# A nanobody against UDP-N-acetyl-D-glucosamine 6-dehydrogenase

The surface this nanobody covers is built from beta strands and neighbouring helices and loops, with hydrophobic side chains lying among lysines and acidic residues. It belongs to a bacterial UDP-N-acetyl-D-glucosamine 6-dehydrogenase, shown here as what may be a single domain.

Target sequence: MPEFVVDNTMKLLNEQKKAMNGSKVLLMGVAYKKDIDDMRESPALKVIEHLEKNGAEVIYNDPYVPEFKHNGKEYISVEWEKAIDDADIVLITTDHSCYNYEEMVKRAKIFYDTRNASKDVKNNREKIHKL

Starting nanobody: EVQLVESGGGLVKPGGSLRLSCAASGFTFSRSSMAWFRQAPGKEREFVSAIFRKGITYYADSVKGRFTISRDNAKNSLYLQMNSLRAEDTAVYYCAASGPGGWSSRFDYWGQGTLVTVSS

The two are predicted to dock like this:
């Protein structure tokens, strides 16, 4: 499951002639479920591990999880609005309801939605890649 | 070898100001994300502020409007200007750097820290 998400991320980047190694991934959401602050056994942690193992540079945003520690490393949430233009791919792993998905899809170079979070987006739907 | 050396800590009265510095070496400073964290006695280390490439900055809510992070790529130096200091800002302040690649939420390298005490 996390491996499948990462394999698809690699495929999407490859279609734009980008290697996973050195890619800038903006990961949206690390909480276990939408609109909560629980991270226990979140699939996002495994996704981050696999992305980093494959050489991706990972930034995340989660308004319910402003920071976390994992495997002795400290991670901070960034403001996605400031980070998104530099990201090679935006990856939705938690479908928080407070996110402006319309704006994310518009601004993202590649938009990969693993949660059907973009189901109500009206514009730029051709940019949406689903799990 | 990555080295991060903090300085500028000290004793200051509430409402006062301090400027912390971090001298960095052993990596390409201009391409790294840099951050300040702090640890008060008996508490877990917590995020204070970060600065990424191109000068994009992030702040913990508790310090927004009072603290300003900046960097000088020519001097390989990171700074934290702390204004309107409060007793709850008393902590050891740590300089941190992201790992290789420089575009990451993850901070792998740490300095030894500098003590800031805010007290009457």
């Amino acid at each position: 499951m996390p491996e499948f998400v990462v394999d698809n991320t690699m495929k999407l980047l490859n279609e734009q002639k980008k290697a996973m190694n050195g890619s800038k991934v903006l990961l949206m959401g690390v909480a276990y479920k939408k609109d909560i602050d629980d991270m226990r056994e979140s699939p996002a942690l495994k996704v981050i591990e696999h992305l980093e193992k494959n050489g991706a540079e990972v930034i995340y945003n989660d308004p319910y999880v402003p920071e976390f520690k994992h495997n002795g490393k400290e991670y901070i949430s960034v403001e996605w609005e400031k980070a998104i233009d530099d990201a090679d791919i935006v990856l939705i792993t938690t479908d928080h309801s407070c996110y402006n998905y319309e704006e994310m899809v518009k601004r993202a170079k590649i938009f990969y939605d693993t949660r059907n979070a973009s189901k109500d987006v009206k514009n730029n739907r051709e940019k949406i890649h689903k799990l | 070898e990555v080295q991060l050396v903090e300085s500028g800590g000290g004793l200051v009265k509430p409402g006062g100001s301090l400027r912390l510095s971090c001298a960095a070496s052993g990596f390409t400073f201009s391409r790294s994300s840099m951050a300040w964290f702090r640890q008060a006695p008996g508490k877990e280390r917590e995020f204070v502020s970060a600065i990424f490439r191109k000068g994009i900055t992030y702040y913990a809510d508790s310090v927004k409007g009072r603290f300003t992070i900046s960097r000088d790529n020519a001097k390989n130096s990171l700074y934290l200007q702390m204004n309107s200091l409060r007793a709850e800002d008393t902590a050891v302040y740590y300089c941190a750097a992201s790992g290789p690649g420089g575009w990451s939420s993850r901070f792998d390298y740490w300095g030894q820290g500098t003590l800031v005490t805010v007290s009457s």

All structures and binding effects described here are computed predictions, not measurements. Numbering is sequential along each chain and follows no antibody scheme. Each step edits the baseline, the best design so far, within the nanobody's binding loops: CDR1, CDR2 and CDR3.

## The CDR3 strand pairing and the start of CDR2

Problem 1. What follows from F to W at position 107, in CDR3?

Solution. The design ranks far worse, and the baseline stays. Binder F107 makes a backbone hydrogen bond with target E74 and rests against target I76. With tryptophan, no reliable binding pose emerges, perhaps because the larger ring cannot fit while the backbones stay paired.

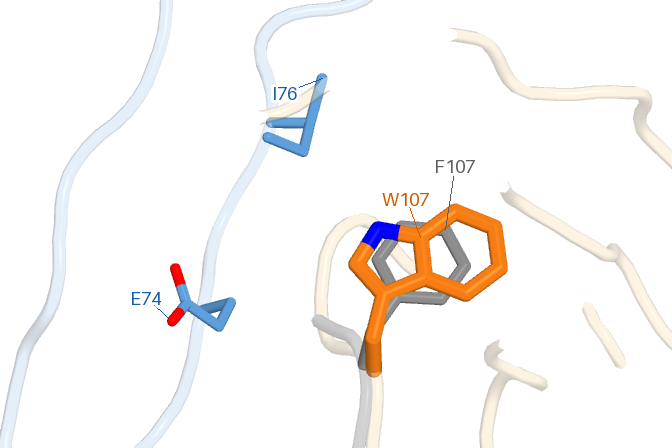
F to W at position 107 beside target E74 and I76, with the old side chain gray, the new one orange and target residues blue. The close-ups each come from a single predicted structure, whose polar contacts are dashed; some don't hold up in repeat predictions, and the text doesn't count them.

Problem 2. How does R to S at position 53, in CDR2, compare?

Solution. It ranks better and becomes the baseline. Binder R53 holds a positive charge near target K24, whereas serine makes no lasting contact, so relief of repulsion is a plausible cause. The surrounding changes are mixed: binder K64 gains a salt bridge to target E79, but binder K54 loses its bridge to target D86 and itself approaches K24.

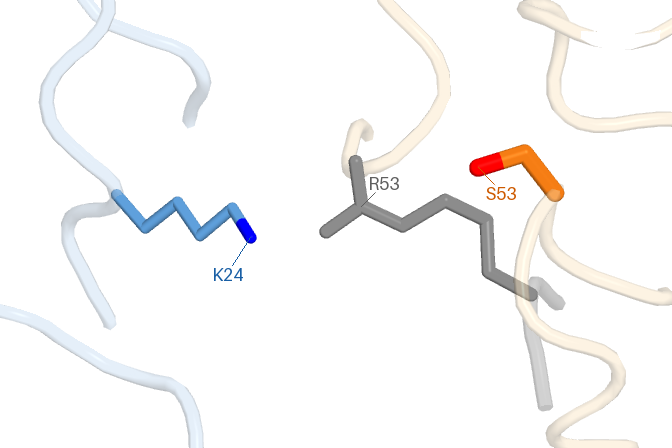
R to S at position 53, with target K24.

Problem 3. What does F to N at position 107 do to the design?

Solution. This edit ranks far worse and is dropped. The complex can no longer be modelled with confidence. Small, polar asparagine is probably a poor partner for hydrophobic target I76. Together with step 1, this suggests that both the size and the nonpolar character of phenylalanine matter.

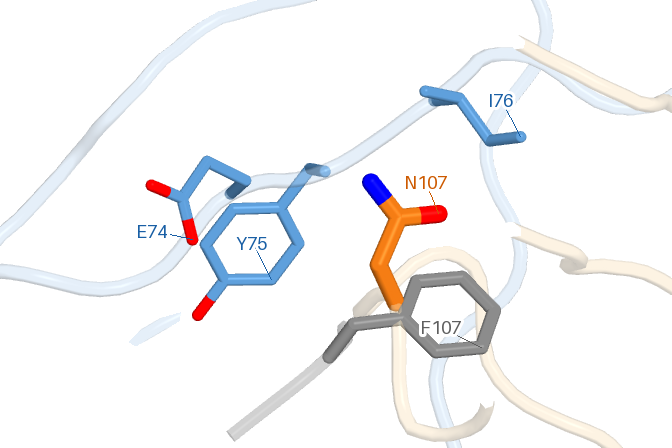
F to N at position 107, with target E74, Y75 and I76.

Problem 4. How does F to H at position 52, in CDR2, fare?

Solution. Histidine ranks far worse, so phenylalanine stays. Binder F52 lies against target I59, while histidine meets target V78 instead. Binder F47 and T57 also lose backbone hydrogen bonds to target E67 and K82, respectively. The more polar ring may suit this hydrophobic patch less well and unsettle its neighbours.

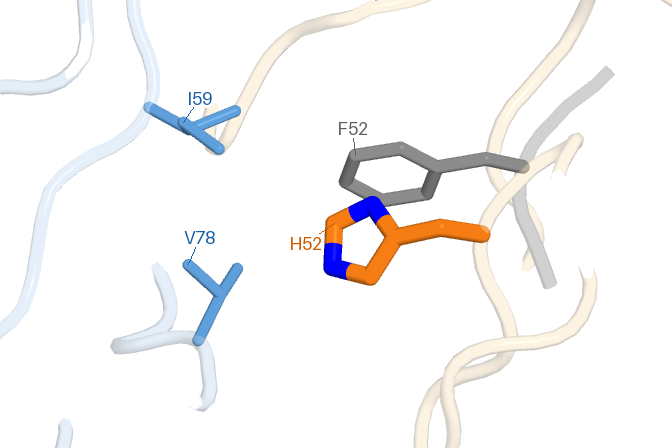
F to H at position 52, with target I59 and V78.

## Across CDR3 and CDR2

Problem 5. CDR3 receives G to Y at position 101, W to Y at 103, R to A at 106 and F to E at 107. What results?

Solution. The combination ranks far worse and is discarded, with no dependable pose. In the baseline, binder G101 only grazes target E57, W103 fills a pocket around target K24, V25 and I59, and R106 forms a salt bridge with target E52. Losing that bridge or placing a charge beside target I76 could hurt, but no edit can be singled out.

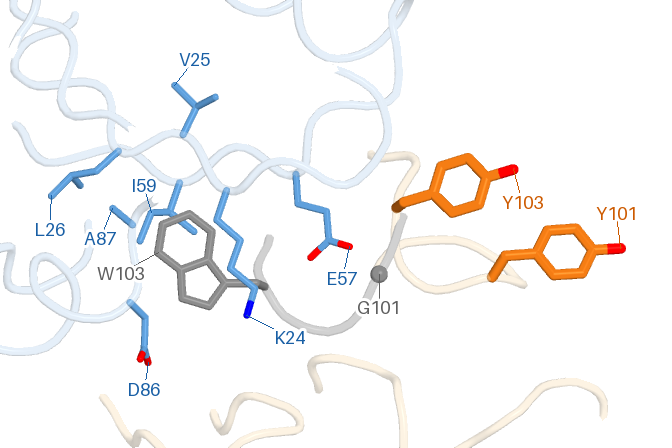
W to Y at position 103 and G to Y at 101, overlaid on the baseline pose near target K24, E57, I59 and D86.

Problem 6. What about Y to V at position 58 in CDR2, with G to D at 99, G to S at 102 and S to P at 105 in CDR3?

Solution. These rank far worse, and none is kept. The nanobody's placement becomes uncertain. Binder S105 normally pairs its backbone with target V58 and I76, while its hydroxyl bonds to the backbone of target Y60 and I76. Proline lacks both the amide hydrogen and the hydroxyl, making it a suspect, although replacing the tyrosine or either flexible glycine may also matter.

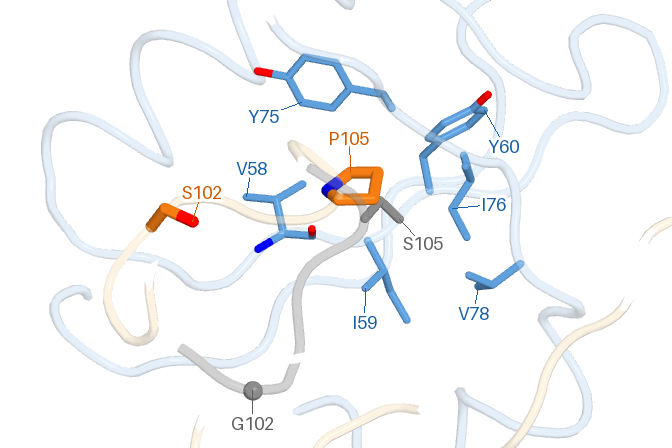
S to P at position 105 and G to S at 102, overlaid on the baseline pose near target V58, Y60 and I76.

Problem 7. Where does the design rank with T to Y at position 57 in CDR2, plus W to V at 103, S to V at 105 and R to S at 106 in CDR3?

Solution. It ranks far worse, leaving the baseline unchanged. No convincing complex is predicted. The edits remove the binder's pocket-filling ring, the S105 hydroxyl and the charge facing target E52, and add bulk near target K82. Their separate effects cannot be untangled.

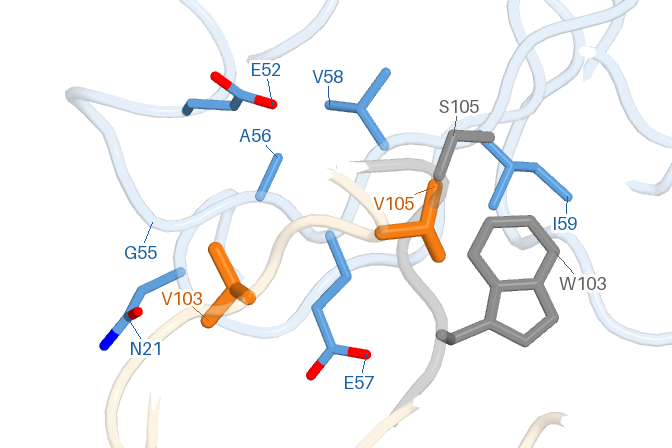
W to V at position 103 and S to V at 105, overlaid on the baseline pose near target E52, E57, V58 and I59.

## The pocket beside target I59 and its surroundings

Problem 8. What is the effect of W to F at position 103, in CDR3?

Solution. Phenylalanine ranks better and is carried forward. It no longer reaches target L26, but still contacts target K24, V25, E57, I59, A83, D86 and A87 and keeps the backbone hydrogen bond to E57. Binder K54 also regains its salt bridge with target D86. The smaller ring may sit more comfortably in the pocket.

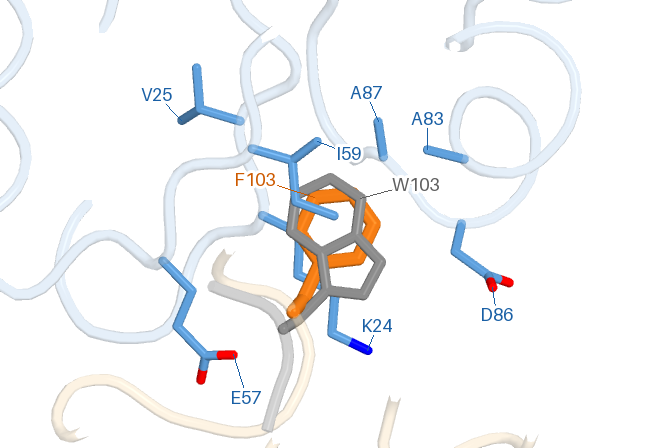
W to F at position 103, among target K24, V25, E57, I59, A83, D86 and A87.

Problem 9. How does the design respond to I to F at position 56, in CDR2?

Solution. It ranks far worse, and the baseline holds. Either side chain touches target K82, but with the ring present, binder F103 loses contact with target A83, binder S105 with target I59, and binder K64 with target E79. Some other contacts appear, yet in this setting the added bulk seems to disturb the fit.

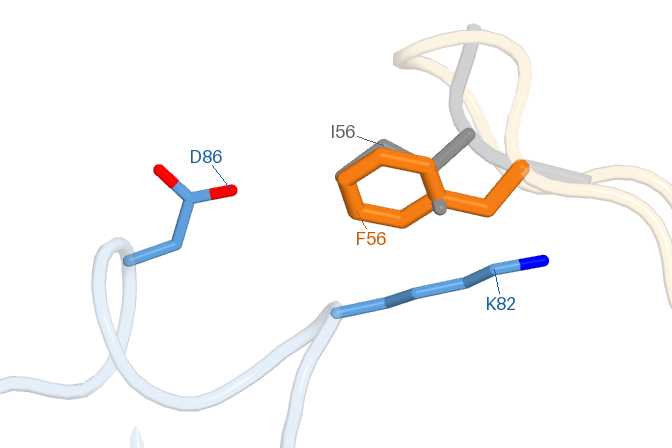
I to F at position 56, with target K82 and D86.

Problem 10. What comes of S to G at position 104, in CDR3?

Solution. Glycine ranks far worse and is rejected. Both residues merely brush target V58 and I59. The change shows next door, where binder F103 loses packing against target V25 and D86 and its hydrogen bond to target E57. A more flexible loop probably holds the ring less securely.

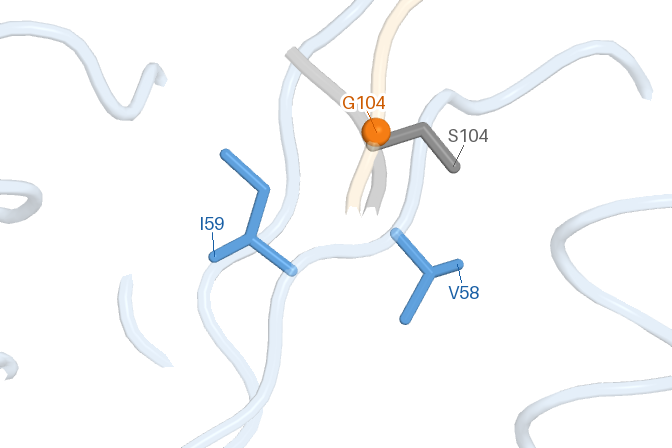
S to G at position 104, with target V58 and I59.

Problem 11. Where does F to A at position 103 leave the design?

Solution. It ranks far worse, so F103 remains. Alanine only skims target K24, E57 and I59, and a new contact between binder S104 and target E57 does not compensate. A methyl group presumably leaves most of the pocket empty.

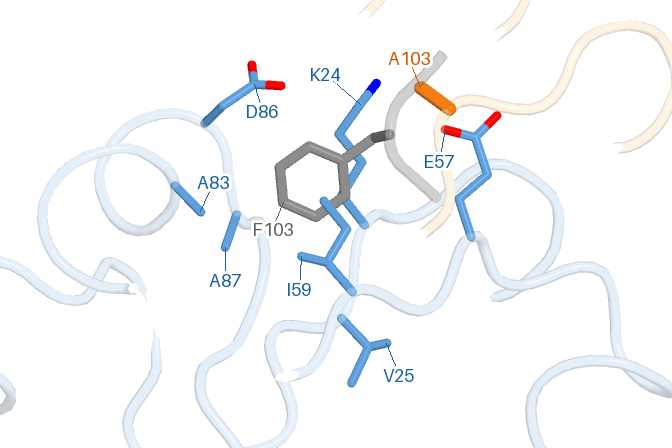
F to A at position 103, among target K24, V25, E57, I59, A83, D86 and A87.

Problem 12. What happens with Y to P at position 58, in CDR2?

Solution. The variant ranks far worse and is set aside. Tyrosine covers target V78, E79 and K82, whereas proline scarcely reaches target I76. Binder T57 also loses its backbone hydrogen bond to target K82, and binder K64 its salt bridge to target E79. Proline likely both removes packing surface and distorts the backbone.

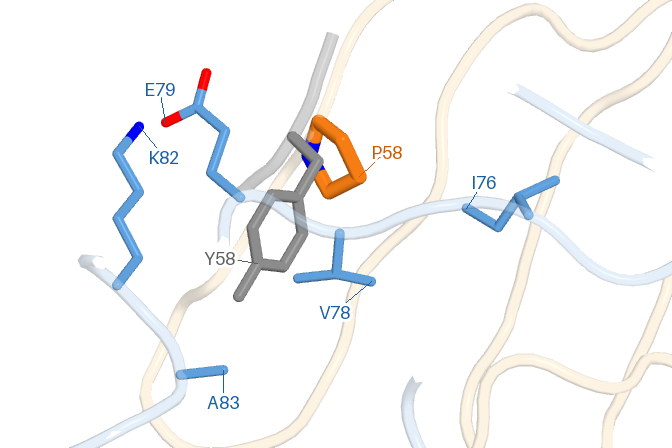
Y to P at position 58, with target I76, V78, E79 and K82.

## The charged borders of CDR3

Problem 13. How does G to N at position 101 rank?

Solution. It ranks far worse, and glycine is retained. Asparagine makes fuller contact with target E57, but binder F103 loses its hydrogen bond to that residue and its contact with target A83. Glycine may allow a loop shape that seats F103, which could matter more than the added contact.

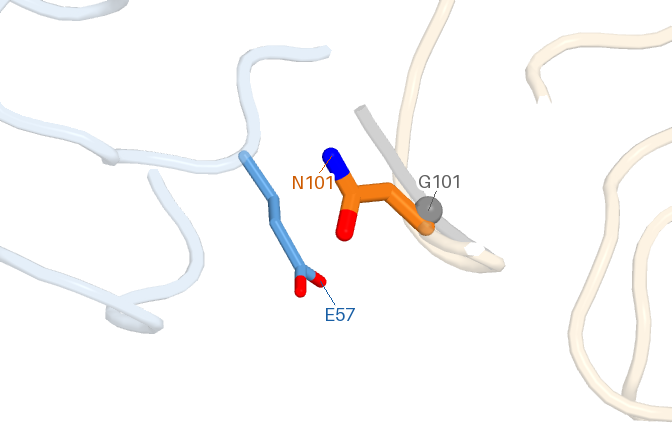
G to N at position 101, with target E57.

Problem 14. What does D to G at position 108 change?

Solution. The design ranks worse, so aspartate stays. Binder D108 lies against target K73, which glycine hardly meets, and binder R106 now sits close to that lysine. The aspartate's negative charge plausibly offsets these neighbouring positive charges.

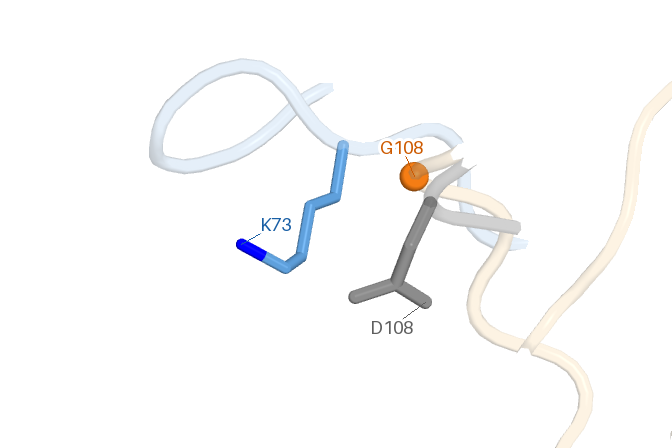
D to G at position 108, with target K73.

## The binding loops around the pocket

Problem 15. This step combines R to D at position 31 in CDR1, I to F at 56 and Y to H at 58 in CDR2, and P to I at 100 in CDR3. How does it compare?

Solution. The set ranks better, and all four edits enter the baseline. Binder F56 touches target I59 and A83 as well as K82. Binder H58 keeps tyrosine's packing against target V78 and E79, adding hydrogen bonds to E79 and the backbone of target S77. Binder I100 rests on target E52 and E57, where proline only grazes E57. Position 31 has no stable contact before or after.

No single edit can take the credit. Since F56 alone ranks far worse in step 9, its effect appears to depend on the accompanying edits, with the smaller H58 perhaps making room.

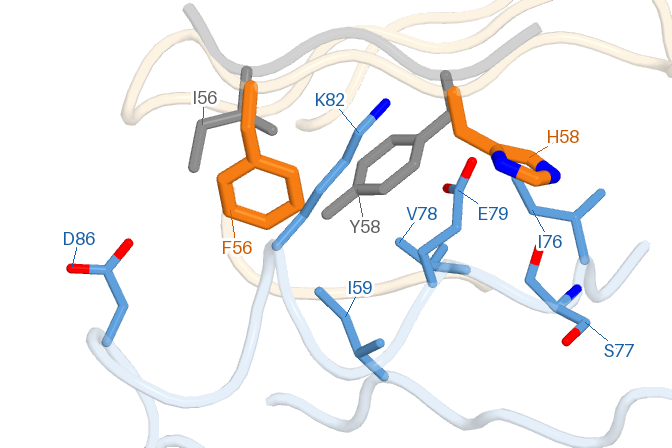
Y to H at position 58 and I to F at 56, with target I59, S77, V78, E79 and K82.

Problem 16. On this baseline, what does F to W at position 103 do?

Solution. Tryptophan ranks worse and is not adopted. It reaches target L26 again but loses phenylalanine's backbone pairing with target V58. Binder F56 also parts from target K82, and binder D108 loses a salt bridge to target K73. As in step 8, the deeper-reaching ring seems the poorer fit.

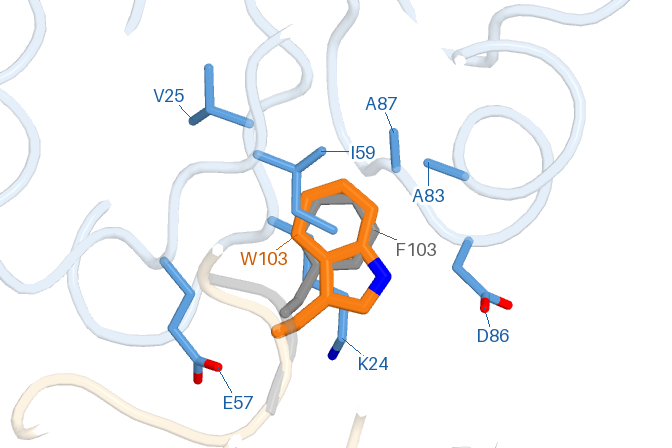
F to W at position 103, among target K24, V25, E57, I59, A83, D86 and A87.

Problem 17. How does K to H at position 54, in CDR2, fare?

Solution. This edit ranks worse, and lysine is kept. Histidine preserves contact with target D86 and adds a hydrogen bond to target K24, while binder E44 loses its salt bridge to target K69. A positive charge may be useful near D86, but the contacts do not clearly explain the result.

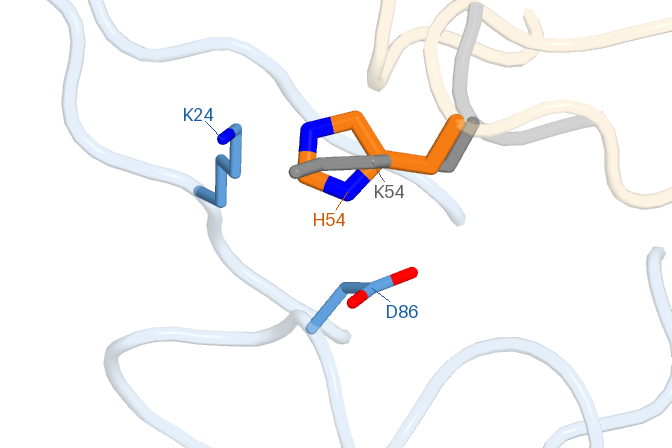
K to H at position 54, with target K24 and D86.

## The whole interface

The best design comes from step 15 and ranks far better than the start. It carries R to D at position 31, R to S at 53, I to F at 56, Y to H at 58, P to I at 100 and W to F at 103.

Final nanobody: EVQLVESGGGLVKPGGSLRLSCAASGFTFSDSSMAWFRQAPGKEREFVSAIFSKGFTHYADSVKGRFTISRDNAKNSLYLQMNSLRAEDTAVYYCAASGIGGFSSRFDYWGQGTLVTVSS

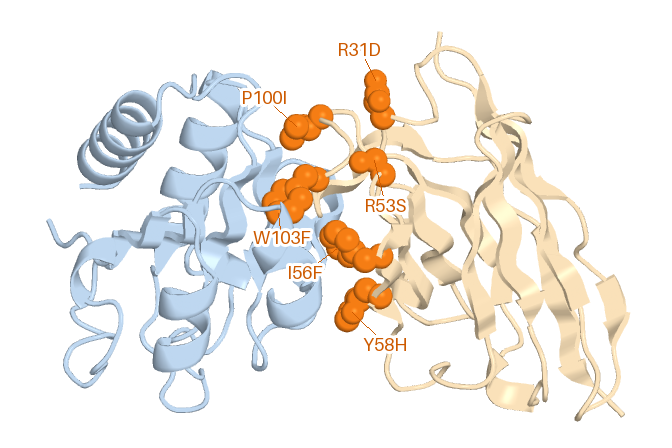
The final complex, with the target pale blue, the binder pale orange and side chains that differ from the start as orange spheres.

The predictions favor a CDR3 that pairs its backbone with target V58, E74 and I76. They favor phenylalanine at binder positions 103, in the pocket, and 107, against target I76, over the larger and smaller residues tried. Binder G101 and S104 appear to support the loop's shape, S105 supplies a hydrogen-bonding hydroxyl, and R106 and D108 complement target E52 and K73. Framework residues F37, R45, F47 and W110, which no step tests, add contacts around target E74 and I76.

In CDR2, the predictions favor hydrophobic F52, small neutral S53 and lysine at 54, with F56 and H58 supported only as part of their combination with D31 and I100. They argue against arginine at binder position 53, proline where the binder's backbone bonds to the target or just beside such a bond, and edits that gain a local contact while unseating binder F103.